# Substitutions at an antibody interface with a FAS1-like dehydratase domain

Target, a bacterial FAS1-like dehydratase domain-containing protein: MGERRVDVSELKEKWTGWTFDEVRFEIEAEALSEFSLACGETVPRYTDPNDSDFQAAPSYAARFHGRRQMPEGFPVDLATSFDGGKSVEWKAPIRPGDSVVARSHIHDIFEKTGRSGGMMFIVHRMEFSNQDDQLVAIVDWKMIQKLK

Starting antibody Fv: VH: DVQLQESGPSLVKPSQTLSLTCSVTGDSISDGYWSWIRKFPGNRLEYMGYVAYDGNTYYNPSLKSRISITRDTSKNQYYLDLNSVTTEDTATYYCANLNRYYWGQGTLVTVSA VL: DIVLTQSPATLSVTPGNSVSLSCRASQSVSKNLHWYQQKSHESPRLLIKYASTLASGIPSRFSGSGSGTDFTLSINSVETEDFGMYFCQQQQLKKPTFGGGTKLEIK

Co-folded model of the target and the binder:
Amino acid sequence: MGERRVDVSELKEKWTGWTFDEVRFEIEAEALSEFSLACGETVPRYTDPNDSDFQAAPSYAARFHGRRQMPEGFPVDLATSFDGGKSVEWKAPIRPGDSVVARSHIHDIFEKTGRSGGMMFIVHRMEFSNQDDQLVAIVDWKMIQKLK
Amino acid sequence: DVQLQESGPSLVKPSQTLSLTCSVTGDSISDGYWSWIRKFPGNRLEYMGYVAYDGNTYYNPSLKSRISITRDTSKNQYYLDLNSVTTEDTATYYCANLNRYYWGQGTLVTVSA
Amino acid sequence: DIVLTQSPATLSVTPGNSVSLSCRASQSVSKNLHWYQQKSHESPRLLIKYASTLASGIPSRFSGSGSGTDFTLSINSVETEDFGMYFCQQQQLKKPTFGGGTKLEIK
Repeated sequence: MGERRVDVSELKEKWTGWTFDEVRFEIEAEALSEFSLACGETVPRYTDPNDSDFQAAPSYAARFHGRRQMPEGFPVDLATSFDGGKSVEWKAPIRPGDSVVARSHIHDIFEKTGRSGGMMFIVHRMEFSNQDDQLVAIVDWKMIQKLK
Repeated sequence: DVQLQESGPSLVKPSQTLSLTCSVTGDSISDGYWSWIRKFPGNRLEYMGYVAYDGNTYYNPSLKSRISITRDTSKNQYYLDLNSVTTEDTATYYCANLNRYYWGQGTLVTVSA
Repeated sequence: DIVLTQSPATLSVTPGNSVSLSCRASQSVSKNLHWYQQKSHESPRLLIKYASTLASGIPSRFSGSGSGTDFTLSINSVETEDFGMYFCQQQQLKKPTFGGGTKLEIK
């Protein structure tokens, strides 16, 4: 009888911590410049490919579309799930010619009680590292699932 | 460029605590998951546990009453303490980060009277 | 616990020939299965990640296949530097576990 309830603490223990996906991105100068201009950036090191310190604007990692998948077998009900937003933490510069890999893991799973019942928050973390294995950015994506 | 290096005693007596240090250079232990793994004679590998970016830990249930993994982010080091050792704890001990595929060189610890 | 069973325990091969190493999981690990090489007195070296993706700097004679419970590491035209121990490792949702290893040795 009690098996029908989702045990958020058990899911957290079982599913958090381990990388389940990697997606590689090749960094092109034009893409960096286009992103910065679209965001209204005016600083030459973010907008001008000829600047001697040309690099990605700090939030560029948020453009990377990892597969945005969960591990196979993770109990996700897409009918009651919705996007809780992204956050970006900048660690080091991303420059043209870099080969950046995004490694995904479930960072946290927790519950909050709402007016229509419990909500499960799933924090999907992408850690971006360059070709020298240097961490350059962390992107968190939240998925919110209504609990039954 | 990232290096993990184990250090500590190579000989520990039964019933004592085995204590090891992992020194990390080239990356910060303030992010990610930092593990201890051991290889027994006969090449069997056993996952022991981790300390995470927020100080939370996970321990192998078979070791849970004896193991402690801690860290000092100011020194960029994390530590293994294994209590009440027996000769069955003789192994090569590795520090590792399994999400980044980093491994130390390993240090052999012999438990003997 | 997810048990990884590797076979054979020892594989003898003449350099230039090709080999395949098996890893079987006691339950599905999807593609979250990695292959390592470890030579005497060295740290493990990642060869294949996520069942089939070649790790950076690894020769293309190495390849991996499989999903779920059955996985294979293949080495085409074995070279003398390839002799050593090979392990599979999973980190799907539980305690990471390792296979017992396959020793690749010269015939």

The site included a target loop (Thr16 to Thr19), its flanking helix and strand, strands bearing His105 and His107, and loops bearing Glu72 and Asp133. Binder residues are marked VH or VL and numbered sequentially along each chain; unmarked residues belong to the target. All structures and outcomes came from computational prediction, not from an assay.

## The Trp18 loop and neighbouring strands

The first candidate combined VH R100N with VL Q91Y. VH Arg100 had hydrogen-bonded to Ser129 and the Asp133 backbone, near the like-charged Arg103, while VL Gln91 lay against Trp18. The variant showed far poorer predicted binding. No reliable complex emerged, and the two effects could not be separated.

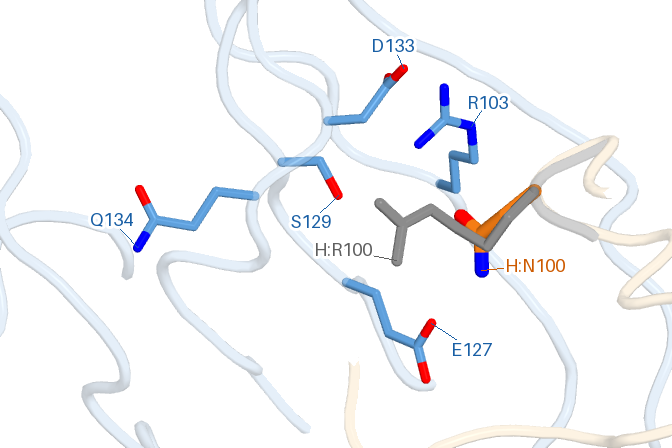
VH R100N overlaid on the parent pose near Arg103, Ser129 and Asp133, with the old side chain gray, the new one orange and target residues blue. In every panel, a dashed line is a polar contact in that particular model; the text follows the consensus of the predictions, so the two can differ.

VH Y50K replaced a tyrosine that rested against Trp18. As a result, predicted affinity fell sharply. The binder could not be placed with confidence, plausibly because a flexible, charged lysine was a poor partner for the indole ring.

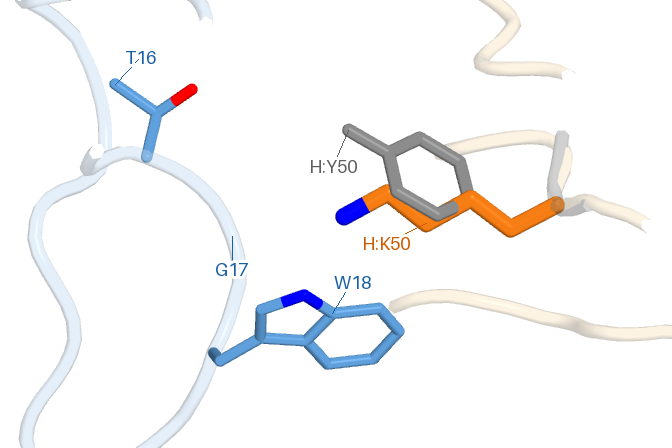
VH Y50K overlaid on the parent pose beside Trp18.

VH Y33S removed a ring that lay against Gly17 and His105. The substitution was predicted to render the binder far less potent than the parent sequence. The pose was uncertain; serine was probably too small to bridge loop and strand.

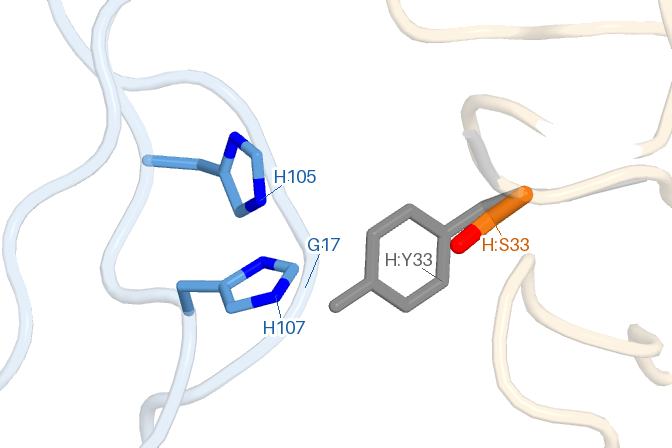
VH Y33S overlaid on the parent pose near Gly17, His105 and His107.

VH Y33R replaced the same ring, alongside VL K94R at a lysine that grazed Lys14 and Trp18. This variant showed much poorer binding in the model. With no dependable pose to explain the loss, the missing tyrosine was only a likely contributor.

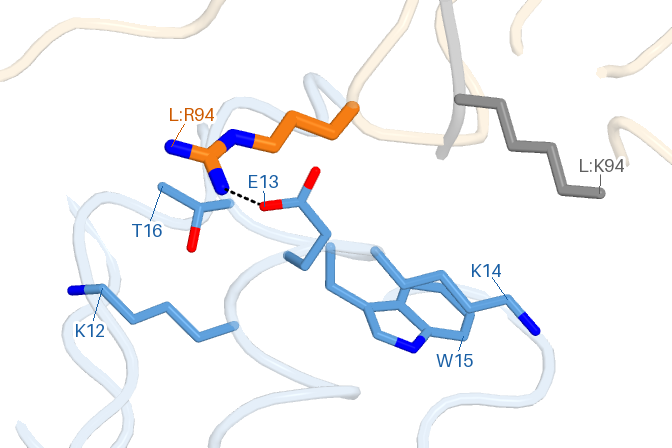
VL K94R beside target residues Lys12 to Thr16.

## The His107 edge and the CDR1 loops

VH D31H and VH Y53A were tested together. The aspartate had formed a salt bridge with Lys91 and touched Leu135, and the tyrosine had leaned on and hydrogen-bonded to His107. With these substitutions, predicted affinity increased, and the candidate became the parent sequence. VH His31 still touched Leu135, while VH Ala53 made no lasting contact. VH Tyr33 gained hydrogen bonds to His105 and His107, and VH Arg100 a salt bridge with Asp133, suggesting that the pair let other residues settle more favourably.

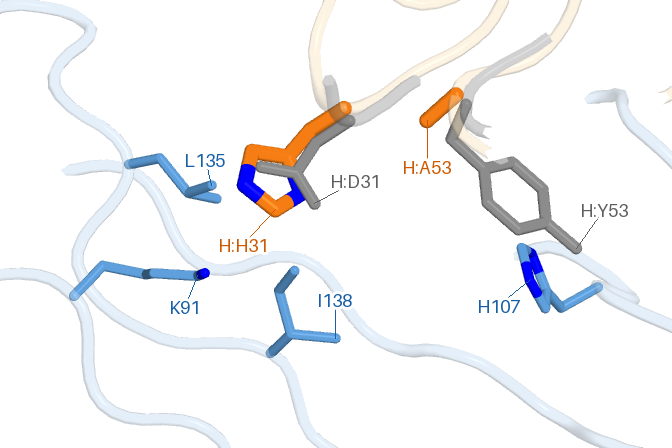
VH D31H and Y53A with Lys91, His107 and Leu135.

The next candidate carried VH A53H, VL K31T and VL N32S. Of the old residues, only VL Asn32 reached the target, brushing Thr19 and Phe20. The changes left the binder about as potent as the parent sequence in the prediction and were not kept. VH His53 lay against His107 and hydrogen-bonded to it, while neither new VL residue engaged the target steadily.

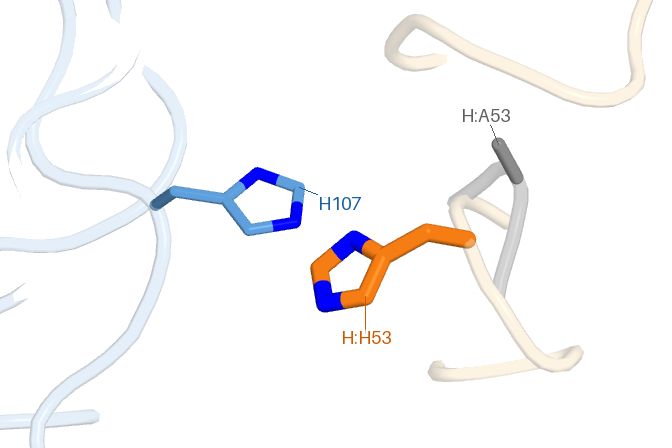
VH A53H beside His107.

VL N32S was then tested alone. The variant showed essentially unchanged predicted binding and was set aside. Serine lost the faint contacts with Thr19 and Phe20, which apparently contributed little.

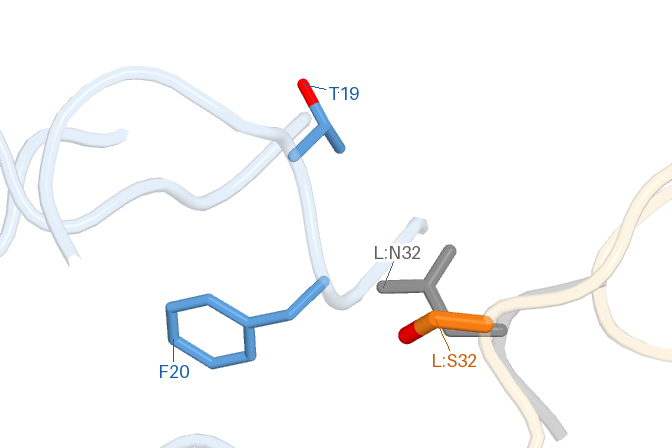
VL N32S near Thr19 and Phe20.

VH A53H and VL K31T returned with VH D27N, all at positions lacking stable target contacts. As a result, computed affinity rose, and all three entered the parent sequence. VH His53 rested on His107, VL Thr31 grazed Arg68, and VH Asn27 grazed Asp133. Removing a negative charge near Asp133 may have helped, but VH D27N was never tested alone.

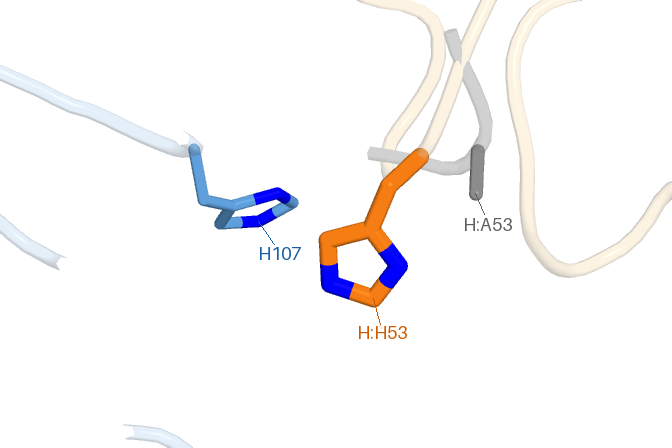
VH A53H with the target's His107.

## The CDR3 loops along Lys14 to Thr19

VL K95P replaced a lysine with no persistent target contact. It was predicted to make the binder more potent and was carried forward. Proline also stayed clear of the target, but VL Asn32 gained a hydrogen bond to the Thr19 backbone, and VL Lys94 moved its packing from Glu13 to Trp18. The backbones of VL Leu93 and VL Lys94 lost hydrogen bonds to Trp18. Proline's restricted backbone may have favoured a better-fitting loop shape.

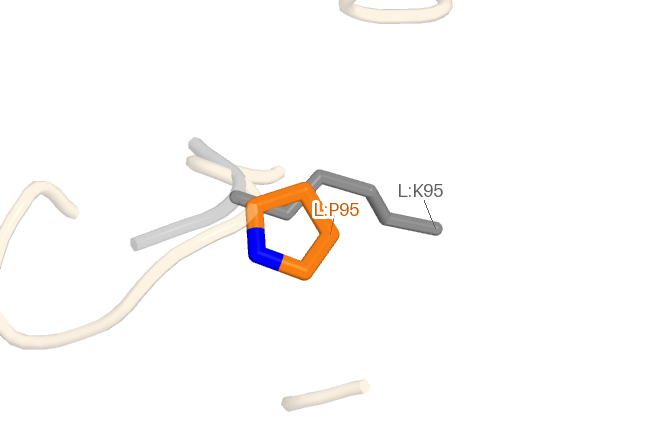
VL K95P, with no target residue close enough to draw.

VL K94Y replaced a lysine that lay against Lys14 and Trp18 and hydrogen-bonded to the side chain and backbone of Thr16. The variant showed far poorer predicted binding. Tyrosine kept the packing and a backbone hydrogen bond with Lys14, and also reached Glu13, but lost the Thr16 bonds. Its ring apparently could not replace those polar contacts, although hydrogen bonds elsewhere also shifted.

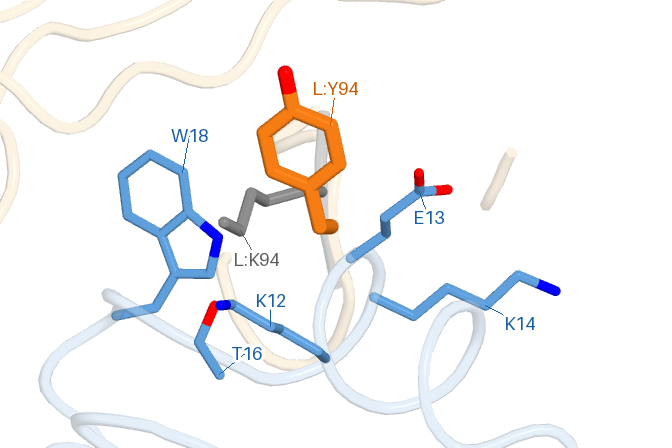
VL K94Y among Glu13, Lys14, Thr16 and Trp18.

VH N99K altered an asparagine that nestled against Trp18 and Thr19, hydrogen-bonding to the Gly17 and Thr19 backbones and the Thr19 side chain. Predicted affinity dropped steeply in consequence. Lysine kept the packing but traded those bonds for one to His105, and VH Tyr50 lost contact with Trp18. A short amide, able to both donate and accept hydrogen bonds, probably suited this loop better.

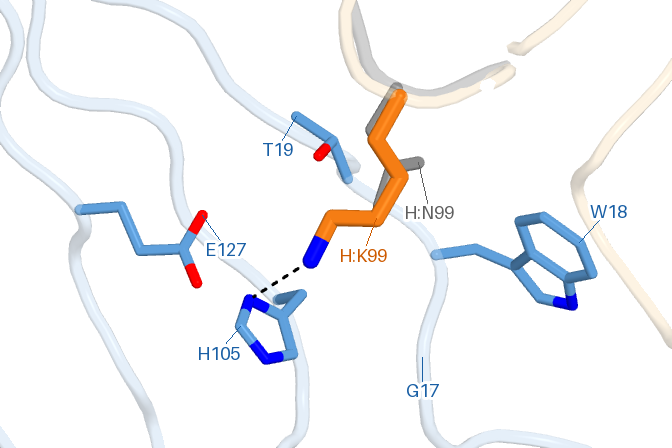
VH N99K with Gly17, Trp18, Thr19 and His105.

## The Gly17 and His105 patch and the Glu72 rim

VH G32E, VH Y33S and VL L93I came together. The glycine had grazed Glu127, the tyrosine had covered Gly17 and hydrogen-bonded to His105, and the leucine had lain against Lys14 and Trp15. The combination was predicted to leave the binder far less potent than the parent sequence. No trustworthy pose was found, as with VH Y33S alone.

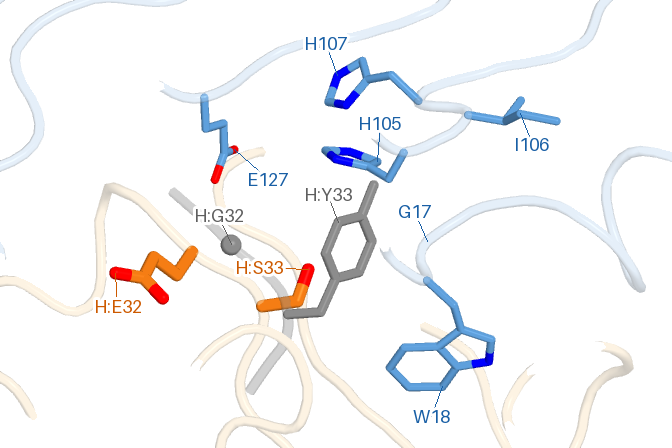
VH Y33S and G32E overlaid on the parent pose near Gly17, His105 and Glu127.

VH Y33L and VL L93G changed the same tyrosine and leucine, while VL N32D replaced the asparagine bonded to the Thr19 backbone. The variant showed much poorer modelled binding. Its placement was unresolved, so reduced packing and the loss of a hydrogen-bond donor both remained possible causes.

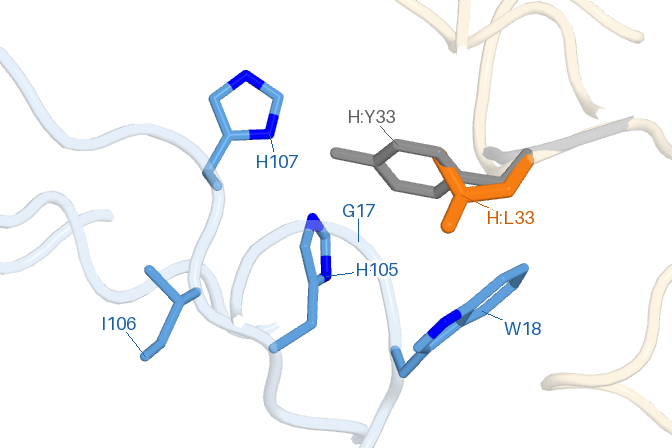
VH Y33L overlaid on the parent pose near Gly17 and His105.

VH G32Y, Y33E and Y50M altered the residues facing Glu127, the Gly17 and His105 patch, and Trp18, respectively. As a result, predicted affinity decreased greatly. VH Tyr32 settled against Glu127 and Leu135, but VH Glu33 and VH Met50 only skimmed their partners. The added ring seemingly could not compensate for those removed.

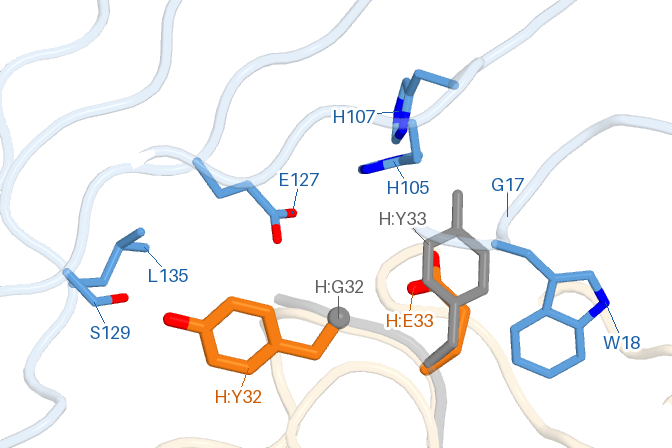
VH Y33E and G32Y with Gly17, His105, Glu127 and Leu135.

VH H31D was combined with VL S30G and VL N32S. The histidine had touched Leu135 and Ile138, the serine had hydrogen-bonded to Glu72, and the asparagine to the Thr19 backbone. The binder was predicted to remain about equally potent, and the parent sequence was retained. VH Asp31 kept the packing and restored the Lys91 salt bridge, while both VL hydrogen bonds disappeared. These effects may have cancelled, or each may have been small.

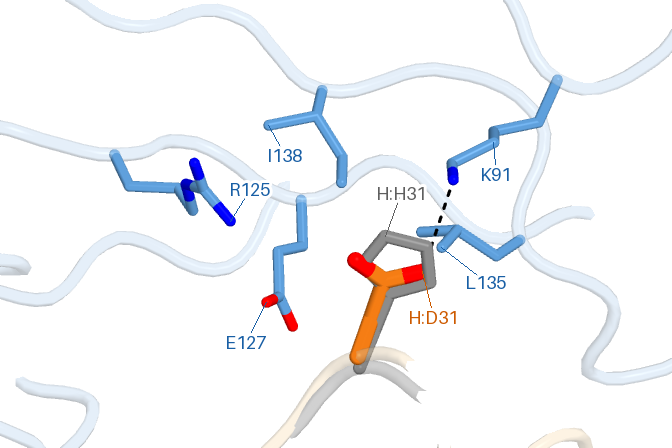
VH H31D near Lys91, Leu135 and Ile138.

VH Y33S was next paired with VL S30Y, replacing the ring on Gly17 and His105 and the serine bonded to Glu72. The variant showed far weaker predicted binding. VL Tyr30 lay against Glu72 and Gly73, but VH Ser33 scarcely reached Gly17, and VL Asn32 lost its bond to Thr19. The result again fitted a need for VH Tyr33.

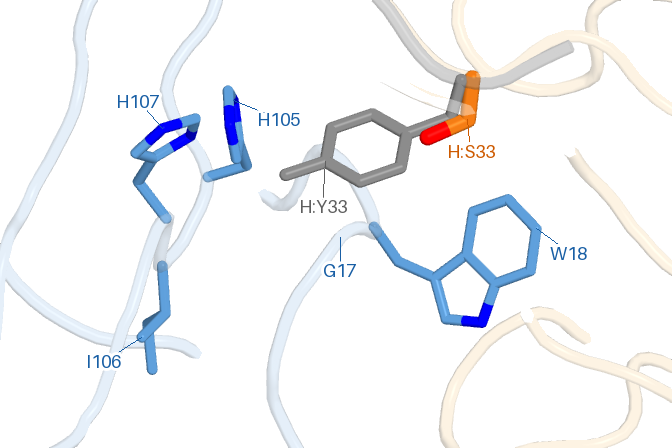
VH Y33S near Gly17, His105 and His107.

## Around Trp15, Trp18 and Thr19

VH Y50W, VH N99Q and VL L93M changed the tyrosine on Trp18, the asparagine bonded to Gly17 and Thr19, and the leucine on Lys14 and Trp15. Computed affinity fell sharply as a result. VH Trp50 still met Trp18, but VH Gln99 lost the Trp18 contact and the Thr19 backbone bond, and VL Met93 lost Trp15. Even conservative changes appeared to disturb the fit, though none could be blamed individually.

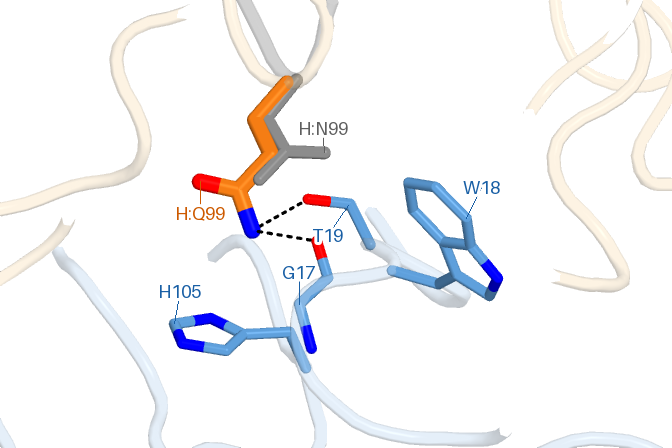
VH N99Q with Gly17, Trp18 and Thr19.

## The whole interface

The best design carried VH D27N, D31H and Y53H (by way of alanine) with VL K31T and K95P, and was predicted to bind far better than the starting Fv.

Final sequence: VH: DVQLQESGPSLVKPSQTLSLTCSVTGNSISHGYWSWIRKFPGNRLEYMGYVAHDGNTYYNPSLKSRISITRDTSKNQYYLDLNSVTTEDTATYYCANLNRYYWGQGTLVTVSA VL: DIVLTQSPATLSVTPGNSVSLSCRASQSVSTNLHWYQQKSHESPRLLIKYASTLASGIPSRFSGSGSGTDFTLSINSVETEDFGMYFCQQQQLKPPTFGGGTKLEIK

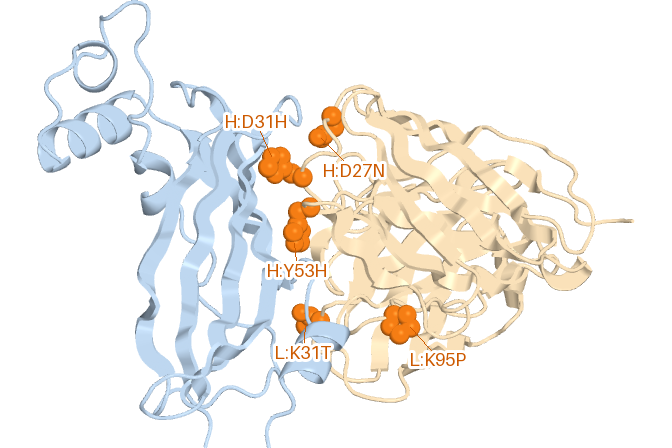
The final complex, with the target pale blue, the binder pale orange and side chains that differ from the start as orange spheres.

The predictions favoured a binder that held the Thr16 to Thr19 loop through aromatic packing and well-placed hydrogen bonds. Single substitutions supported tyrosine at VH 33 against Gly17 and His105, tyrosine at VH 50 against Trp18, asparagine at VH 99 along the loop backbone, and lysine at VL 94 reaching Thr16. Proline was preferred at VL 95, probably for loop shape. VH Arg100, paired with Asp133, and VL Leu93, against Trp15, also appeared worth keeping, although they were changed only in combinations.

The periphery was more tolerant: VH 27, 31 and 53 and VL 31 offered room for variation. The predictions argued against shrinking or charging the central tyrosines, lengthening VH Asn99, or exchanging VL Lys94 for tyrosine, and new contacts at the rim did not make up for losses at the centre.